Client: The target is a dirigent protein from a Verrucomicrobiota bacterium: MQGTGGCVFDFLVSNSGYATELGAFTGYAEFIPNLCDLTYTGFFYWTAANGDQISGPFSGYLTPTATQGVFDNHETAIVTGGTGRFAGATGIFTLTGQVNFATLSFALPWKGTISSVGSTK

The starting minibinder is: DFYVPGEGLALAAFAQLAYLYRGNVSSVEEMRREFERAFERREEAGREWIEEAREEGLDVDSEIFERFMERLREVAEEIVEDFERRQ

Consultant: Every structure and outcome here comes from computational prediction, not from a laboratory measurement.

Client: What does p.Asp1Thr do to the binder?

Consultant: It is predicted to be harmless, with no real gain. At the binder's N-terminal tip, Asp1 only grazes the target, while threonine rests against target Lys111. The starting design remains the incumbent, the best so far, on which each variant is built.

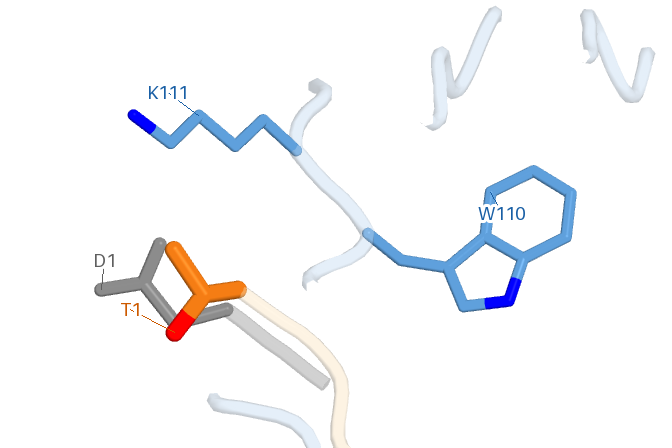
Binder p.Asp1Thr beside target Trp110 and Lys111, with the old side chain gray, the new one orange and target residues blue. The close-ups each come from a single predicted structure, whose polar contacts are dashed; only those that persist from model to model count as bonds in the text.

Client: What about p.Gln16Glu/p.Arg41Glu?

Consultant: Predicted affinity holds steady, so neither is kept. In binder helix 1, Glu16 lies against target Phe101 as glutamine does. In helix 2, Glu41 loses arginine's hydrogen bond to the target Ala102 backbone and most of its contact with Leu104, suggesting these are dispensable here.

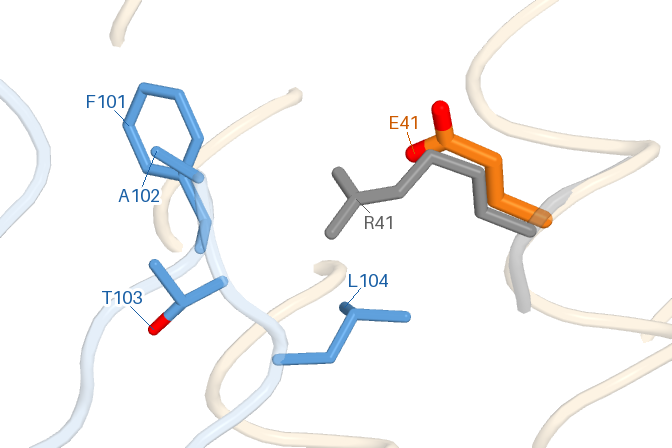
Binder p.Arg41Glu with target Phe101, Ala102, Thr103 and Leu104.

Client: And p.Val4Asp/p.Gln16Glu?

Consultant: This is a better predicted binder and becomes the incumbent. In the binder's opening loop, Val4 touches target Asn15 and Trp46. Aspartate hydrogen-bonds to target Asn15 and the Ser16 backbone, and meets Phe25. Binder Glu16 keeps its contact, so satisfying those polar strand groups is the likelier cause, though Asp4 is not tested alone.

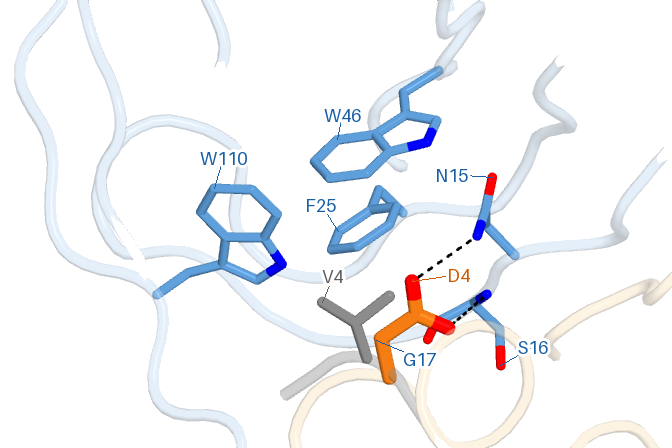
Binder p.Val4Asp among target Asn15, Ser16, Phe25 and Trp46.

Client: How does p.Tyr3Phe/p.Glu7Ala/p.Arg22Ser/p.Arg67Ile fare?

Consultant: It is expected to make little difference, and the incumbent stands. Binder position 3 loses a backbone hydrogen bond to target Tyr18. Ala7 removes a negative charge near target Glu75 but gives up a hydrogen bond to Trp110. Ser22 lets go of target Cys36 and Leu38, and position 67 hardly participates. Relieved repulsion may offset the lost bonds.

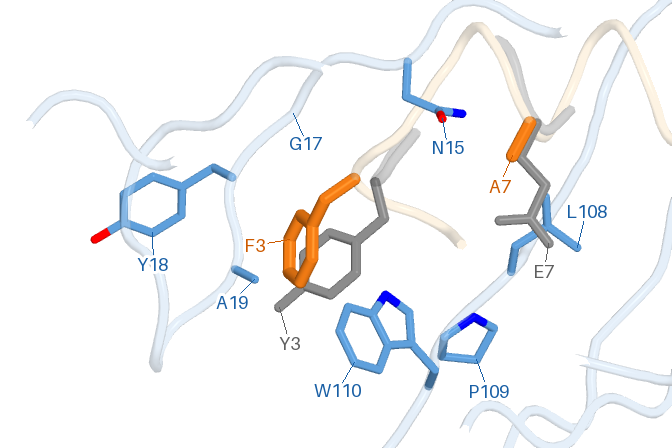
Binder p.Tyr3Phe/p.Glu7Ala near target Asn15, Tyr18, Leu108 and Trp110.

Client: What comes of p.Asp1Ser/p.Gly8Ala/p.Arg22Gln/p.Arg67Gln?

Consultant: Predicted affinity rises, and all four substitutions carry forward. In binder helix 1, Ala8 puts a methyl group against target Phe106, which glycine scarcely reaches. Alanine also favors a helix more than glycine does. Gln22 loses arginine's hydrogen bond to the target Cys36 backbone, while Ser1 and Gln67 only skim the target. Ala8 is a plausible contributor, but the gain belongs to the set.

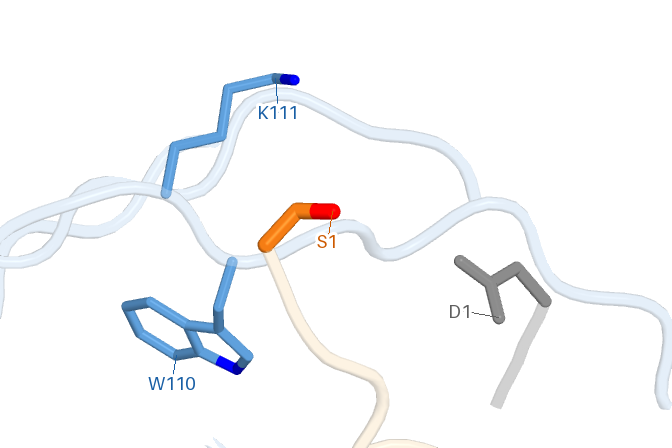
Binder p.Asp1Ser near target Trp110 and Lys111, with the old binder laid onto the new pose.

Client: And p.Leu9Asp/p.Leu11Phe/p.Asp61Asn/p.Arg71Ser?

Consultant: That is a large predicted loss, so it is dropped. In binder helix 3, Ser71 still touches target Phe11 but forfeits arginine's salt bridge and hydrogen bond with target Asp10. Position 61 loses its backbone hydrogen bond to target Ser14, and Asp9 brings a charge near target Leu104. The binder's own Phe11 keeps most of leucine's neighbors. The missing polar links may matter, but their share cannot be separated.

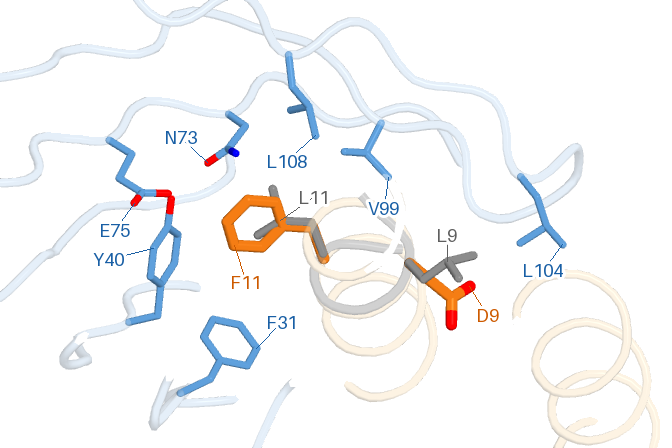
Binder p.Leu9Asp/p.Leu11Phe with target Phe31, Tyr40, Asn73, Leu104 and Leu108.

Client: What does p.Ile79Leu do?

Consultant: It is predicted to be harmless. In binder helix 3, leucine preserves the hydrophobic contact with target Leu35 and adds Phe9. No clear benefit follows, so the incumbent keeps Ile79.

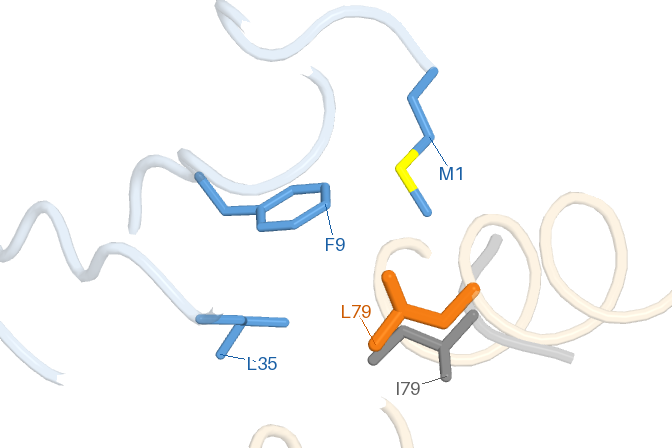
Binder p.Ile79Leu beside target Met1, Phe9 and Leu35.

Client: How about p.Val60Tyr?

Consultant: This is expected to hurt and is not retained. Val60, in a binder loop, only brushes the target. Tyrosine settles against target Ser14, while binder Trp49 loses its contacts with target Ser14 and Asn15 and its hydrogen bond to Ser16. The bulky ring seems to displace a useful neighbor.

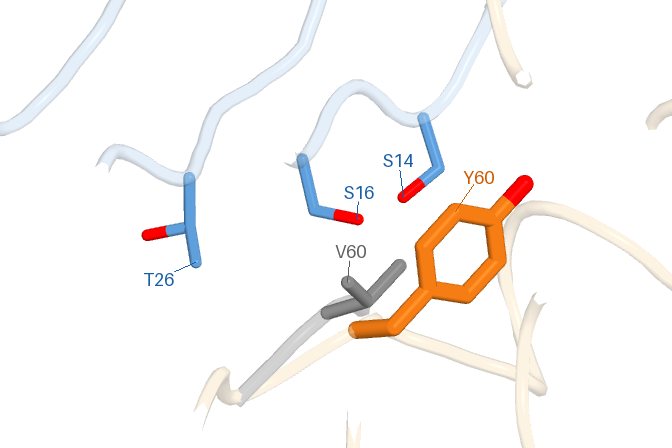
Binder p.Val60Tyr near target Ser14, Ser16 and Thr26.

Client: And p.Arg42Tyr?

Consultant: It is predicted to be helpful and joins the incumbent. Both side chains reach target Leu104 from binder helix 2, but an aromatic ring probably suits that hydrophobic residue better than charged arginine does. Binder Arg41 also gains a hydrogen bond to the target Phe101 backbone, and Ser1 picks up target Lys111.

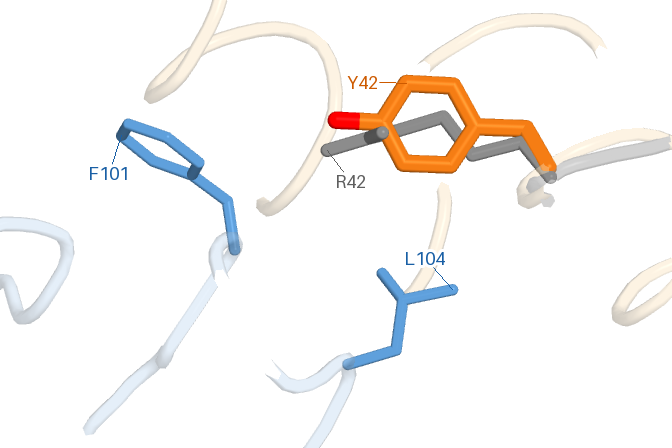
Binder p.Arg42Tyr with target Phe101 and Leu104.

Client: What happens with p.Ile64Ser?

Consultant: Predicted affinity falls sharply, so Ile64 stays. From binder helix 3, isoleucine covers target strand residues Leu12, Val13, Ser14 and Tyr28. Small, polar serine makes only glancing contact with the last two. This patch appears to need hydrophobic bulk.

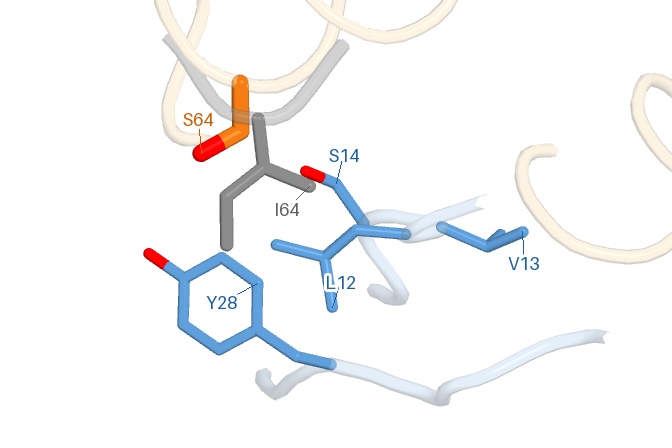
Binder p.Ile64Ser against target Leu12, Val13, Ser14 and Tyr28.

Client: And with p.Ile79Arg?

Consultant: The variant is a much poorer predicted binder and is set aside. Arginine loses isoleucine's contact with target Leu35 without finding another stable partner, and the binder shifts on the target. Since leucine is tolerated, the position seems to need a nonpolar side chain more than one exact shape.

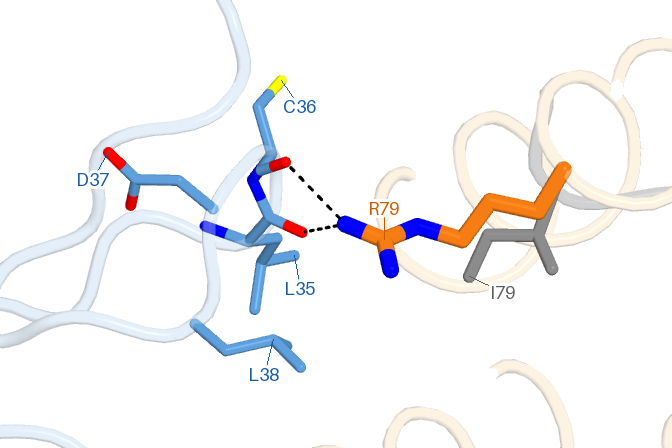
Binder p.Ile79Arg near target Leu35, Cys36, Asp37 and Leu38, with the old binder laid onto the new pose.

Client: What about p.Ala15Gln/p.Phe68Asp?

Consultant: The pair is predicted to be very harmful, leaving the incumbent unchanged. Binder Phe68 lies on target Phe11 and Val13, whereas aspartate leaves both and hydrogen-bonds to Ser14. Binder Gln15 keeps target Phe71 and Phe101 and adds Leu62, putting a polar amide in oily surroundings. Either mismatch could contribute, and the new hydrogen bonds do not compensate.

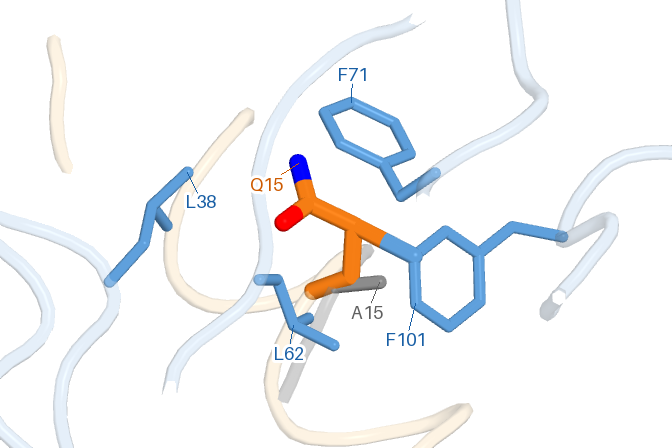
Binder p.Ala15Gln among target Leu38, Leu62, Phe71 and Phe101.

Client: How does p.Asp4Glu/p.Glu16Ile/p.Phe68Val/p.Leu72Glu do?

Consultant: It brings a steep predicted loss and is discarded. The binder cannot be placed reliably, so its new contacts are unknown. In the incumbent, binder Phe68 and Leu72 both cover target Phe11. Shrinking one and charging the other could spoil that patch, though the other substitutions may contribute.

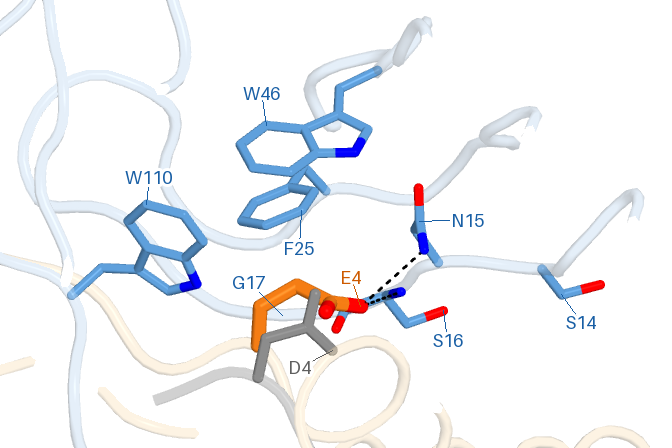
Binder p.Asp4Glu with target Asn15, Ser16, Phe25 and Trp46.

Client: And p.Tyr3Thr/p.Asp4Glu/p.Arg41Tyr/p.Glu56Lys?

Consultant: Predicted affinity falls, and none is kept. Binder Thr3 retains target Phe106 but loses Leu108, while Glu4 preserves aspartate's hydrogen bonds. Tyr41 bonds to the target backbone at Thr103 instead of Phe101 and Ala102. In helix 2, Lys56 loses glutamate's hydrogen bond to target Tyr18, one of several possible costs.

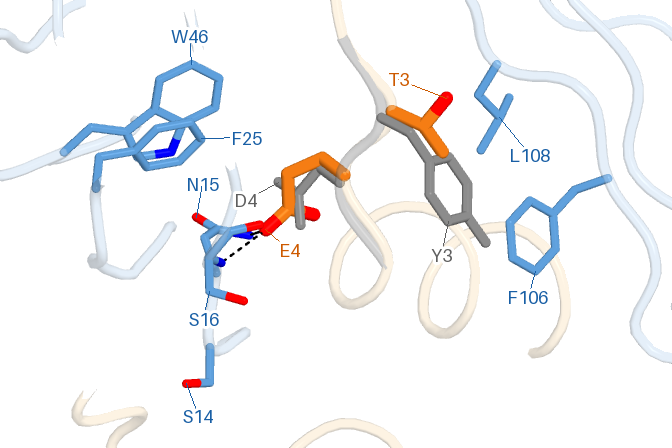
Binder p.Tyr3Thr/p.Asp4Glu near target Asn15, Ser16, Phe106 and Leu108.

Client: What about p.Asp4Trp/p.Ala18Asp/p.Tyr21Lys/p.Leu58Thr?

Consultant: It is predicted to be very harmful and is dropped. No dependable binding arrangement emerges, so the cause is uncertain. The variant replaces binder Asp4, which bonds to target Asn15 and Ser16; Tyr21, which covers target Cys7, Leu35 and Cys36; and Leu58, which lies on target Tyr18 and Phe25. Binder Asp18 also puts a charge at a position near target Leu35 and Leu38.

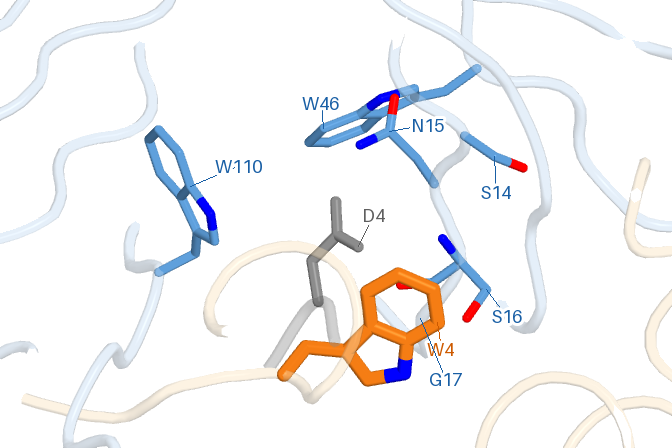
Binder p.Asp4Trp near target Asn15, Ser16 and Trp46, with the variant laid onto the earlier design's pose.

Client: What does p.Glu56Ala do?

Consultant: It is expected to hurt, so Glu56 remains. Alanine cannot hydrogen-bond to target Tyr18, and binder Phe2 also loses contact with target Tyr18 and Phe93. Together with the Lys56 variant, this suggests that a hydrogen-bond acceptor is useful here.

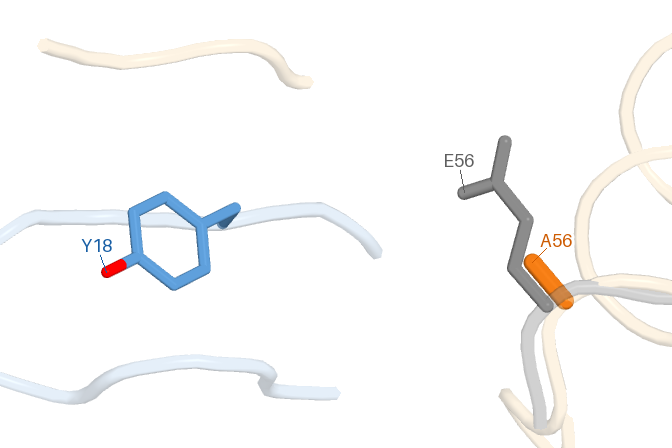
Binder p.Glu56Ala beside target Tyr18.

Client: How about p.Ala8Val/p.Phe14Trp/p.Glu16Asp/p.Phe65Met?

Consultant: It is a far poorer predicted binder, and the incumbent stands. Binder Phe14 sits in a largely hydrophobic target pocket that includes Phe31, Leu35, Tyr40 and Leu62. Tryptophan keeps every partner except target Asn34. Val8 still meets target Phe106, shorter Asp16 hardly reaches target Phe101, and position 65 stays peripheral. Crowding is possible, but these contacts do not readily explain so large a drop.

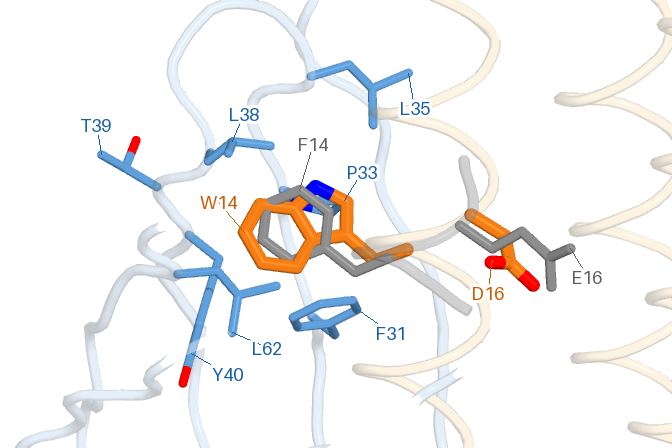
Binder p.Phe14Trp/p.Glu16Asp with target Phe31, Pro33, Leu35, Tyr40 and Leu62.

Client: Which design is best overall?

Consultant: The incumbent, p.Asp1Ser/p.Val4Asp/p.Gly8Ala/p.Gln16Glu/p.Arg22Gln/p.Arg42Tyr/p.Arg67Gln, is a far better predicted binder than the start: SFYDPGEALALAAFAELAYLYQGNVSSVEEMRREFERAFERYEEAGREWIEEAREEGLDVDSEIFEQFMERLREVAEEIVEDFERRQ

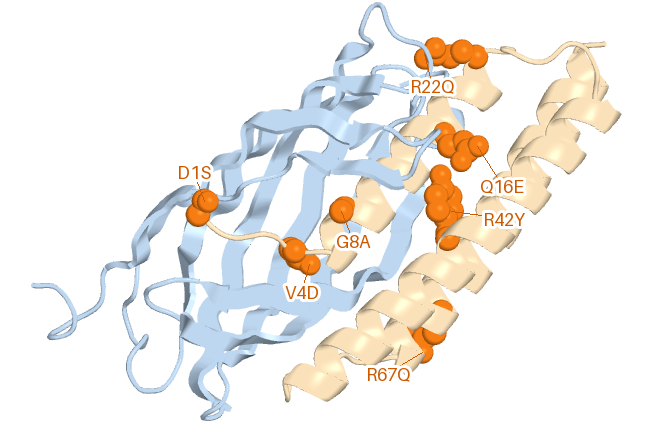
The final complex, with the target pale blue, the binder pale orange and side chains that differ from the start as orange spheres.

Client: What does this target want from a binder?

Consultant: The predictions favor broad hydrophobic coverage: binder Phe2 against target Trp110, Phe14 in the pocket around target Tyr40, and Ile64, Phe68 and Leu72 along target Phe11 to Val13. They also favor isoleucine or leucine at binder position 79 and tyrosine at 42. Polar links come from binder Asp4, Glu56 and Arg71 to target Asn15, Tyr18 and Asp10 respectively, though only Glu56 is tested alone. The predictions argue against small polar or charged residues on the hydrophobic face of helix 3, and against a bulky ring at position 60.